The starting design is a 92-residue minibinder that lays two helices and their connecting loop against the DH domain of human A-kinase anchor protein 13.

Target sequence: KRQEVIYELMQTEFHHVRTLKIMSGVYSQGMMADLLFEQQMVEKLFPCLDELISIHSQFFQRILERKKESLVDKSEKNFLIKRIGDVLVNQFSGENAERLKKTYGKFCGQHNQSVNYFKDLYAKDKRFQAFVKKKMSSSVVRRLGIPECILLVTQRITKYPVLFQRILQCTKDNEVEQEDLAQSLSLVKDVIGAVDSK

Starting binder sequence: GPRLYQKEMEKMAEESFDIIDISFDLDFDPDTIRKLFSLFFQLEGVFWKWINFSDKYEDEDSDAVKAKQEELYLILKRKFNELKKVLNEALQ

Predicted starting complex, target first:
Amino acid sequence: KRQEVIYELMQTEFHHVRTLKIMSGVYSQGMMADLLFEQQMVEKLFPCLDELISIHSQFFQRILERKKESLVDKSEKNFLIKRIGDVLVNQFSGENAERLKKTYGKFCGQHNQSVNYFKDLYAKDKRFQAFVKKKMSSSVVRRLGIPECILLVTQRITKYPVLFQRILQCTKDNEVEQEDLAQSLSLVKDVIGAVDSK
Amino acid sequence: GPRLYQKEMEKMAEESFDIIDISFDLDFDPDTIRKLFSLFFQLEGVFWKWINFSDKYEDEDSDAVKAKQEELYLILKRKFNELKKVLNEALQ
């Protein structure tokens, strides 16, 4: 059960990185290359995209490194992650927390403007409308339009408390891990609170 | 304009995504997961370049457009074959 929740954290982090890369590779790059948008116009839809990709790719890599360190020498490739709370505390404290607050503060604080900008472009610019419809016709992108991507990104940090709480509930007989998980939960709630105040 | 290889590339991209999910379900070692992750995003990057190129030159039916489409397809196919090789080695 504990390992399954950590697994869900990893899978959903991978999906989040993919969402960010679709925003960058399909929509941002396509708007600049095909529609000749300047980068600062694209940033009205997707602020801080490169930094968000960096933050979440690094977070995923840190979880993978802990999984590597947690290899229990059984006869197979069997991983039991006994400690992850310290990785989570590190991600949501210090310099890493400041990165999250700055990037999500801007992204979430601007998200209504970004969605309204999208709606206005979509209604008034037929080249943009055709571009979006064409990109969304791909079987790989079909579910991830621009407003859907924006929503998923704004919601990511609010998913962490649920996941961290579930890991904590499944952690038994490990006081250090329990303390770190409880701290990570407090820290991520502080980041969310700081983002909400912006 | 032509959409050469689109069905084949879509299938490879979808299979590549499924391979990543398999790597979590089968608890692959982190170095293998990191390698699959890198190859997957390289593969999708090539696919999006192909899509963006093909969309940009939709109204052009030339040997140059077809040559570029094939170039990107072959790169994507090589990434897919490498990704499958990594998967097969991990399943042993």
């Amino acid at each position: 059960k504990r390992q399954e929740v950590i697994y869900e954290l990893m899978q959903t982090e991978f999906h989040h990185v993919r969402t960010l890369k679709i925003m960058s590779g399909v929509y941002s790059q396509g708007m600049m290359a095909d529609l000749l948008f300047e980068q600062q116009m694209v940033e009205k839809l997707f602020p801080c995209l490169d930094e968000l990709i960096s933050i979440h790719s690094q977070f995923f890599q840190r979880i993978l490194e802990r999984k590597k360190e947690s290899l229990v020498d059984k006869s197979e490739k069997n991983f039991l992650i006994k400690r992850i709370g310290d990785v989570l505390v590190n991600q949501f404290s210090g310099e890493n927390a400041e990165r999250l607050k700055k990037t999500y503060g801007k992204f979430c604080g601007q998200h209504n403007q970004s969605v309204n900008y999208f709606k206005d472009l979509y209604a008034k610019d037929k080249r943009f409308q055709a571009f979006v419809k064409k990109k969304m016709s791909s079987s790989v992108v079909r579910r991830l339009g621009i407003p859907e991507c924006i929503l998923l990104v704004t919601q990511r940090i609010t998913k962490y408390p649920v996941l961290f709480q579930r890991i904590l509930q499944c952690t038994k007989d490990n006081e250090v891990e329990q303390e770190d998980l409880a701290q990570s939960l407090s820290l991520v709630k502080d980041v969310i609170g700081a983002v909400d105040s912006k | 304009g032509p959409r050469l290889y689109q069905k084949e590339m879509e299938k490879m991209a979808e299979e590549s995504f499924d391979i990543i999910d398999i790597s979590f379900d089968l608890d692959f070692d982190p170095d293998t997961i990191r390698k699959l992750f890198s190859l997957f995003f390289q593969l999708e990057g090539v696919f999006w370049k192909w899509i963006n190129f093909s969309d940009k030159y939709e109204d052009e039916d030339s040997d140059a457009v077809k040559a570029k489409q094939e170039e990107l397809y072959l790169i994507l196919k090589r990434k897919f074959n490498e990704l499958k090789k990594v998967l097969n080695e991990a399943l042993q």

Binder Phe17, Ile20 and Phe24 on helix 1 join Phe37, Phe40 and Phe41 on helix 2 around target Phe14, while binder Glu44 forms a salt bridge with target Arg18. At one end, the loop lies against target Lys67 and Phe79. At the other, helix 2 reaches target Val26, Lys134, Lys135 and Val140.

Every structure and effect on binding described here is computed, not measured. Each trial mutates the incumbent, the best binder so far, and is compared with it.

## Trial 1: positions 17, 27 and 30

Phe17→Trp, Asp27→Val and Pro30→Leu together are predicted to be very harmful. Trp17 keeps the same partners, Val27 trades a salt bridge with target Lys67 for contacts with target Glu76 and Phe79, and Leu30 keeps only part of proline's packing. Binder Phe24 also leaves target Met10 and Phe14, suggesting a wider disturbance that cannot be assigned to one mutation.

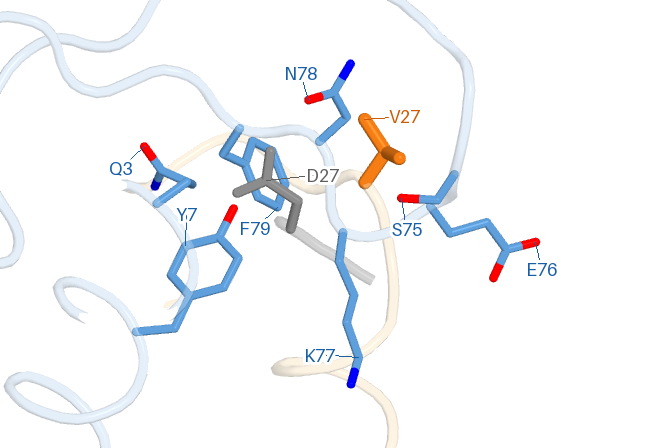
Asp27→Val, with the old side chain in gray, the new one in orange and target residues, including Glu76, Lys77 and Phe79, in blue. These views use one predicted model apiece and draw its polar contacts as dashes; the text follows the consensus of the predictions, so the two can differ.

## Trial 2: position 13

With Ala13→Trp, the design is predicted to bind worse. Alanine on helix 1 only grazes target Val140, whereas tryptophan lies against target Ser139, Val140 and Arg142. The added bulk may unsettle the helix, since binder Glu14 loses its hydrogen bond to target Ser139 and binder Phe24 leaves target Phe14.

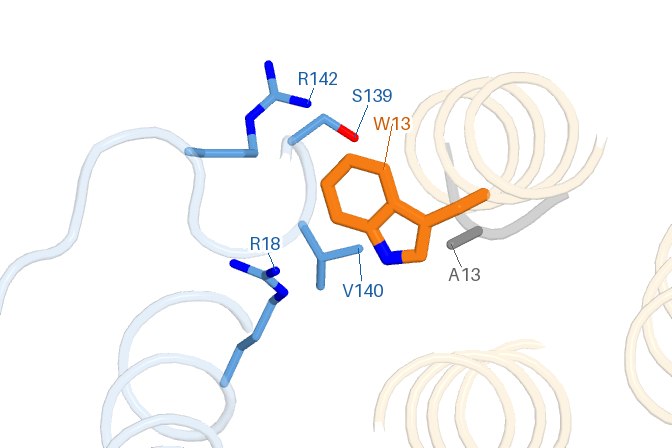
Ala13→Trp beside target Ser139, Val140 and Arg142.

## Trial 3: positions 21, 26 and 30

The combination of Asp21→Glu, Leu26→Lys and Pro30→Ser outperforms the start in silico and becomes the incumbent. The longer Glu21 hydrogen-bonds to target His15 instead of Gln11, and Lys26 brushes target Lys67. Ser30 keeps target Lys67 and Lys68 but releases Leu64 and Phe79. Binder Ile33 and Phe37 gain packing, so helix 2 may sit better, though no mutation can be credited alone.

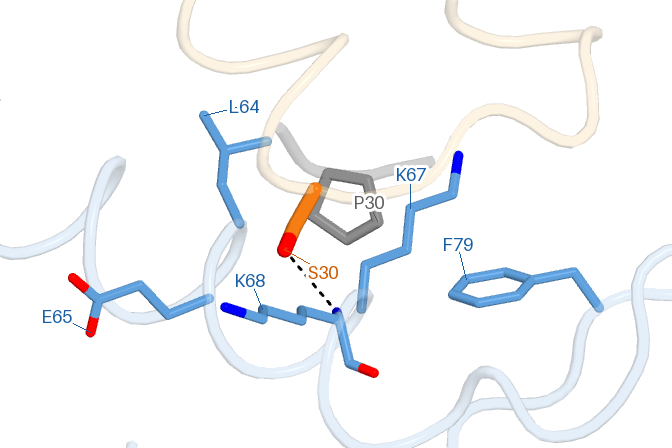
Pro30→Ser with target Leu64, Lys67, Lys68 and Phe79.

## Trial 4: position 21

Glu21→Leu is predicted to be harmless, but brings no gain and is not kept. The hydrogen bond to target His15 gives way to glancing contact with target Tyr7 and Gln11, which suggests that this bond contributes little.

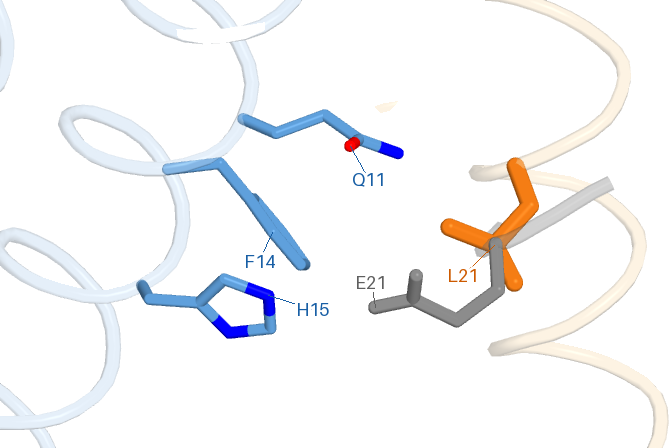
Glu21→Leu near target Gln11, Phe14 and His15.

## Trial 5: position 27

Asp27→Gly is expected neither to help nor to hurt, and the incumbent stays. Aspartate in the loop rests on target Phe79, which glycine only skims. A new salt bridge between binder Asp25 and target Lys77 may compensate.

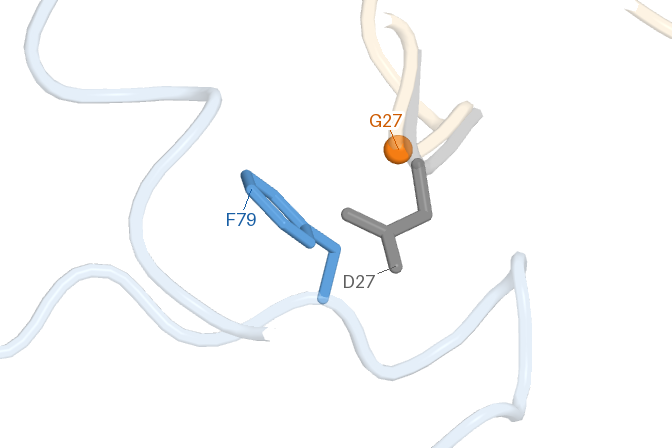
Asp27→Gly beside target Phe79, with the old binder laid onto the new pose.

## Trial 6: position 44

Glu44→Leu underperforms by a wide margin in silico. Glutamate on helix 2 both lies against target Arg18 and pairs with its charge. The mutant yields no reliable model of the complex, but leucine cannot form a salt bridge, so losing that pairing is a likely cause.

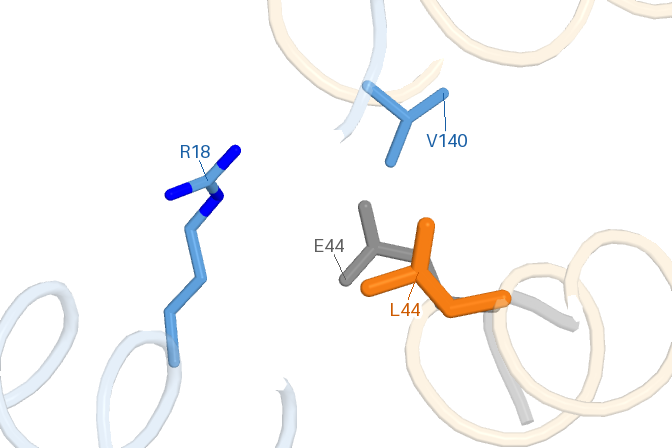
Glu44→Leu with target Arg18 and Val140.

## Trial 7: position 30

The Ser30→Val variant is predicted to bind about as well as the incumbent and is set aside. Valine keeps serine's contact with target Lys68 and exchanges target Lys67 for the hydrophobic Leu64, apparently an even trade at the start of helix 2.

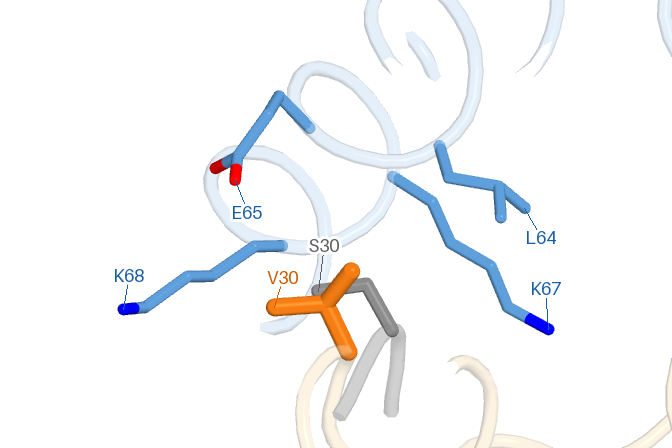
Ser30→Val among target Leu64, Glu65, Lys67 and Lys68.

## Trial 8: positions 21, 37 and 52

Together, Glu21→Tyr, Phe37→Trp and Asn52→Tyr are expected to hurt badly. In the incumbent, Glu21 bonds to target His15, Phe37 fits against target Phe14, Phe60 and Leu64, and Asn52 hydrogen-bonds to target Lys135 and the backbone of Gly25 and Val26. Large rings might crowd these sites, but the variant's placement is too uncertain to tell.

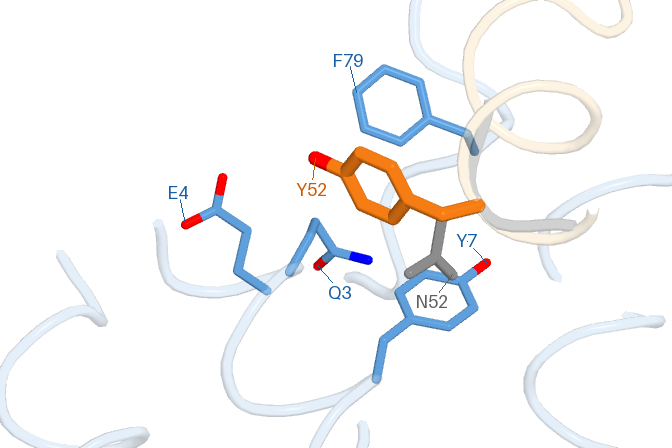
Asn52→Tyr with target Gln3, Glu4, Tyr7 and Phe79, the old binder laid onto the new pose.

## Trial 9: positions 44, 47 and 52

A variant carrying Glu44→Leu, Phe47→Tyr and Asn52→Gln is predicted to bind far worse. Without a dependable structure, the fate of Phe47's packing against target Val140 and of Asn52's hydrogen bonds is unknown. Glu44→Leu alone could account for the drop by removing the partner of target Arg18, so little follows about the other mutations.

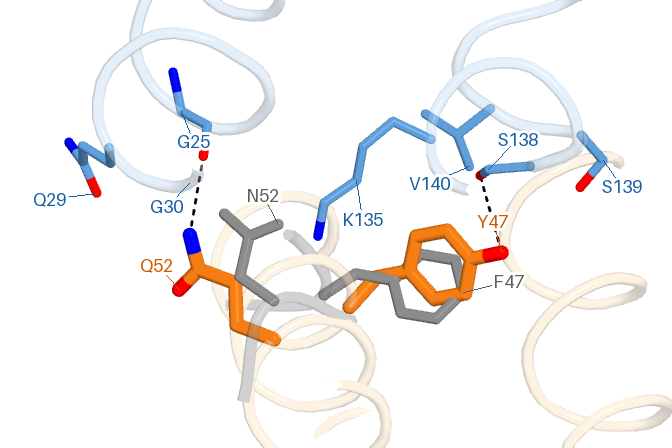
Asn52→Gln and Phe47→Tyr near target Gly25, Lys135 and Val140.

## Trial 10: positions 30 and 51

Pairing Ser30→Gln with Ile51→Trp is predicted to be strongly harmful. Gln30 leaves target Lys67 and Lys68 to hydrogen-bond with target Glu65. Where Ile51 hardly reaches the target, tryptophan presses against its Val26, Lys135, Ser138 and Val141. Some contacts shift elsewhere, but none clearly explains so large a drop.

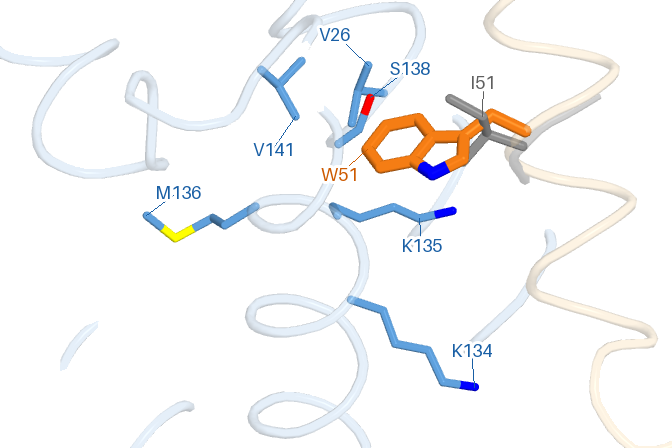
Ile51→Trp with target Val26, Lys135, Ser138 and Val141.

## Trial 11: positions 20, 33 and 51

With Ile20→Tyr, Ile33→Tyr and Ile51→Asp, the design severely underperforms in silico. In the incumbent, Ile20 touches target Phe14, Ile33 meets target Leu64 and Lys67, and Ile51 lies at the fringe. Tyrosine may be too bulky for the first two sites, but the variant cannot be placed reliably and the three effects cannot be separated.

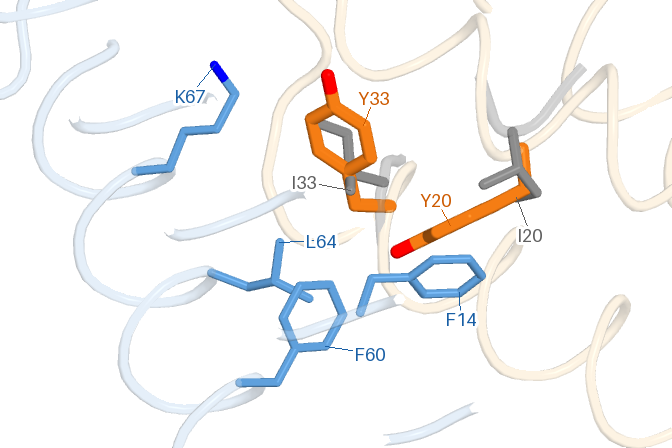
Ile33→Tyr and Ile20→Tyr with target Phe14, Phe60, Leu64 and Lys67.

## Trial 12: position 30

Ser30→Gly is predicted to be neutral, so serine stays for now. Its packing against target Lys67 and Lys68 gives way to faint contacts, while binder Arg34 gains a salt bridge with target Glu65. The serine side chain appears dispensable.

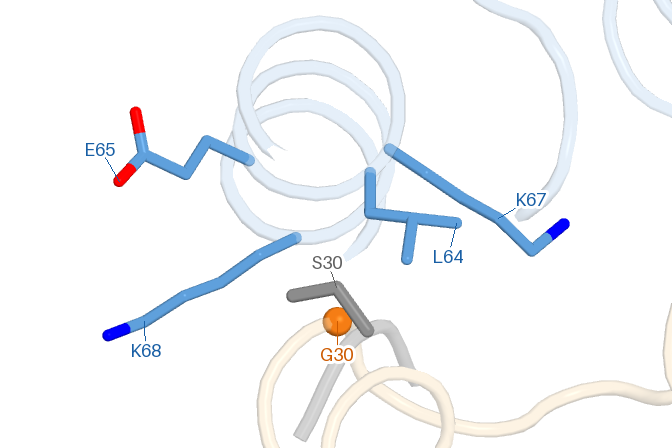
Ser30→Gly beside target Leu64, Glu65, Lys67 and Lys68.

## Trial 13: positions 21, 24 and 52

Glu21→Thr, Phe24→Tyr and Asn52→Arg are jointly expected to hurt a great deal. No trustworthy complex emerges to explain why. Threonine may fall short of target His15, tyrosine adds a hydroxyl where Phe24 meets target Met10, Gln11 and Phe14, and arginine puts a positive charge where Asn52 bonds to target Lys135.

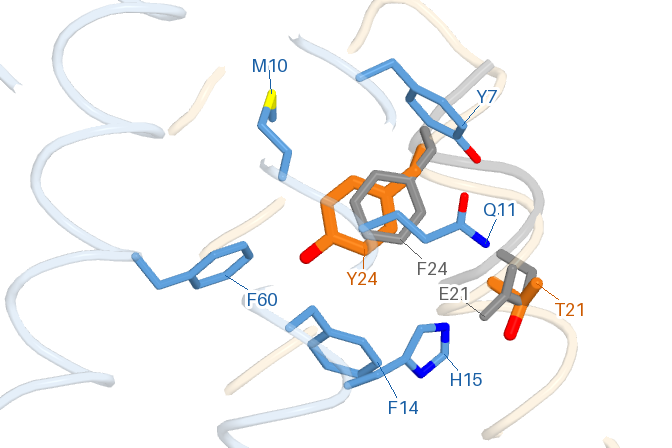
Phe24→Tyr and Glu21→Thr with target Met10, Gln11, Phe14 and His15.

## Trial 14: position 48

Trp48→Phe is predicted to be helpful and joins the incumbent. The smaller ring on helix 2 gives up target Lys21 but still covers target Ile22, Gly25, Val26 and Val140, and binder Arg34 gains a salt bridge with target Glu65. Phenylalanine may fit this largely nonpolar patch more comfortably than the broader indole.

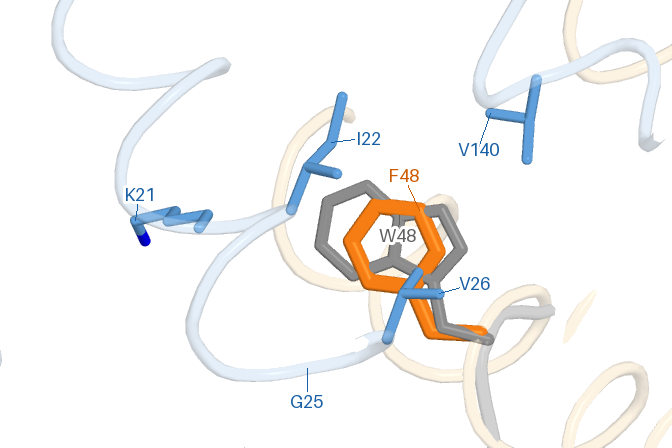
Trp48→Phe with target Lys21, Ile22, Gly25, Val26 and Val140.

## Trial 15: positions 30 and 33

Ser30→Gly with Ile33→Leu slightly outperforms the incumbent in silico, and both are carried forward. Gly30 replaces serine's packing, now against target Glu65 and Lys68, with a hydrogen bond between its backbone and that of target Lys67. Leu33 keeps target Leu64 and Lys67, and binder Asp27 and Phe28 gain polar contacts with that lysine. Glycine alone is neutral on the earlier incumbent, so the gain may come from leucine or from the combination.

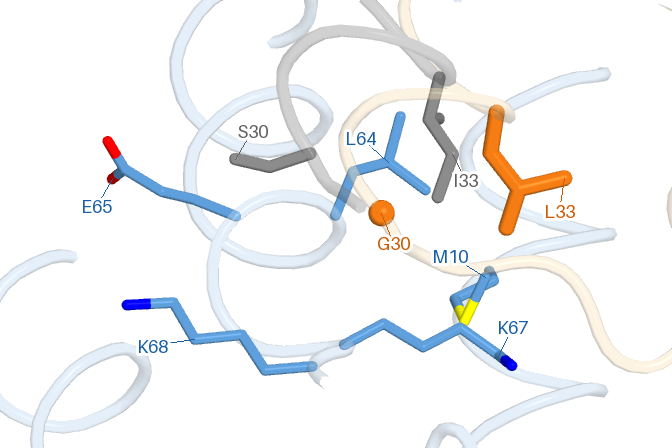
Ile33→Leu and Ser30→Gly near target Leu64, Lys67 and Lys68.

## Trial 16: position 17

Phe17→Tyr leaves predicted binding about the same and is not adopted. The ring stays on target Arg18 while exchanging target His15 for Arg142. These polar surroundings plausibly accommodate a hydroxyl without rewarding it.

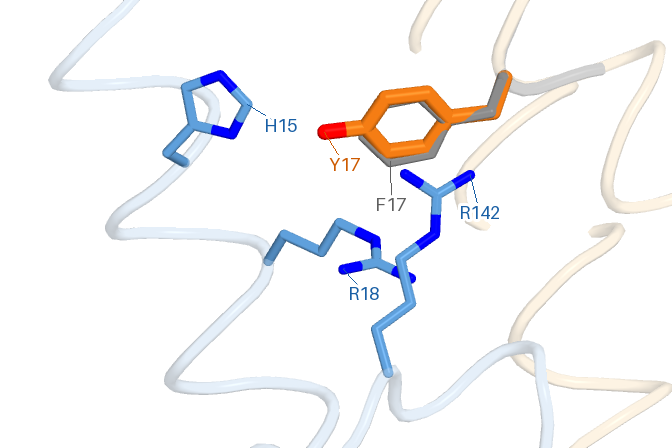
Phe17→Tyr with target His15, Arg18 and Arg142.

## Trial 17: position 41

Phe41→Asp is predicted to be harmless, though no better, and the incumbent stands. Phenylalanine spans target Phe14, Val17, Arg18 and Lys21, whereas aspartate keeps only the lysine and forms a salt bridge with it. That charge pair may offset the lost hydrophobic packing.

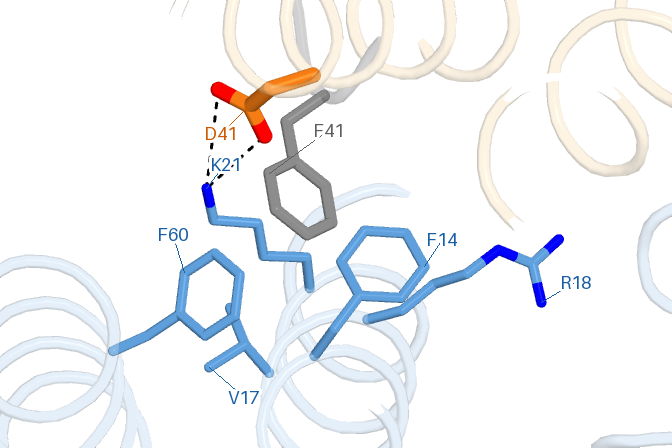
Phe41→Asp beside target Phe14, Val17, Arg18 and Lys21.

## What the predictions favor

The best design overall comes from trial 15 and is predicted to bind far better than the start, with a confidently modelled interface. It carries Asp21→Glu, Leu26→Lys, Pro30→Gly, Ile33→Leu and Trp48→Phe.

Final binder sequence: GPRLYQKEMEKMAEESFDIIEISFDKDFDGDTLRKLFSLFFQLEGVFFKWINFSDKYEDEDSDAVKAKQEELYLILKRKFNELKKVLNEALQ

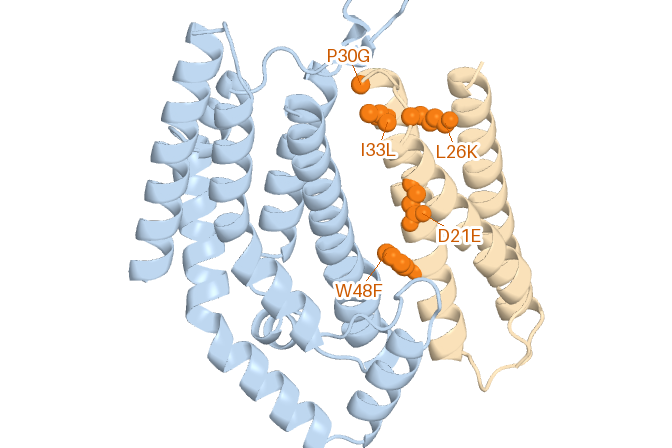
The whole final complex, with the target in pale blue, the binder in pale orange and side chains that differ from the start as orange spheres.

The predictions favor a hydrophobic center, with binder Ile20, Phe24, Phe37 and Phe40 around target Phe14 and binder Leu33 against target Leu64. Single mutations give the clearest preferences: glutamate over leucine at binder position 44, opposite target Arg18, and phenylalanine over tryptophan at 48. Polar contacts frame this center. The binder's loop and Gly30 engage target Lys67, binder Asn52 bonds to the target backbone, and binder Asp55 and Glu58 pair with target Lys135 and Lys134.

Other binder positions are more forgiving: 17 accepts tyrosine, 21 leucine, 27 glycine, 30 serine or valine, and 41 aspartate. The main thing to avoid, besides removing the charge at 44, appears to be added bulk. Tryptophan at 13 is disfavored alone, while larger side chains at 20, 24, 33, 37, 51 and 52 are suspect only from combined mutations. The predictions favor side chains that fit the existing surface over those that simply touch more of it.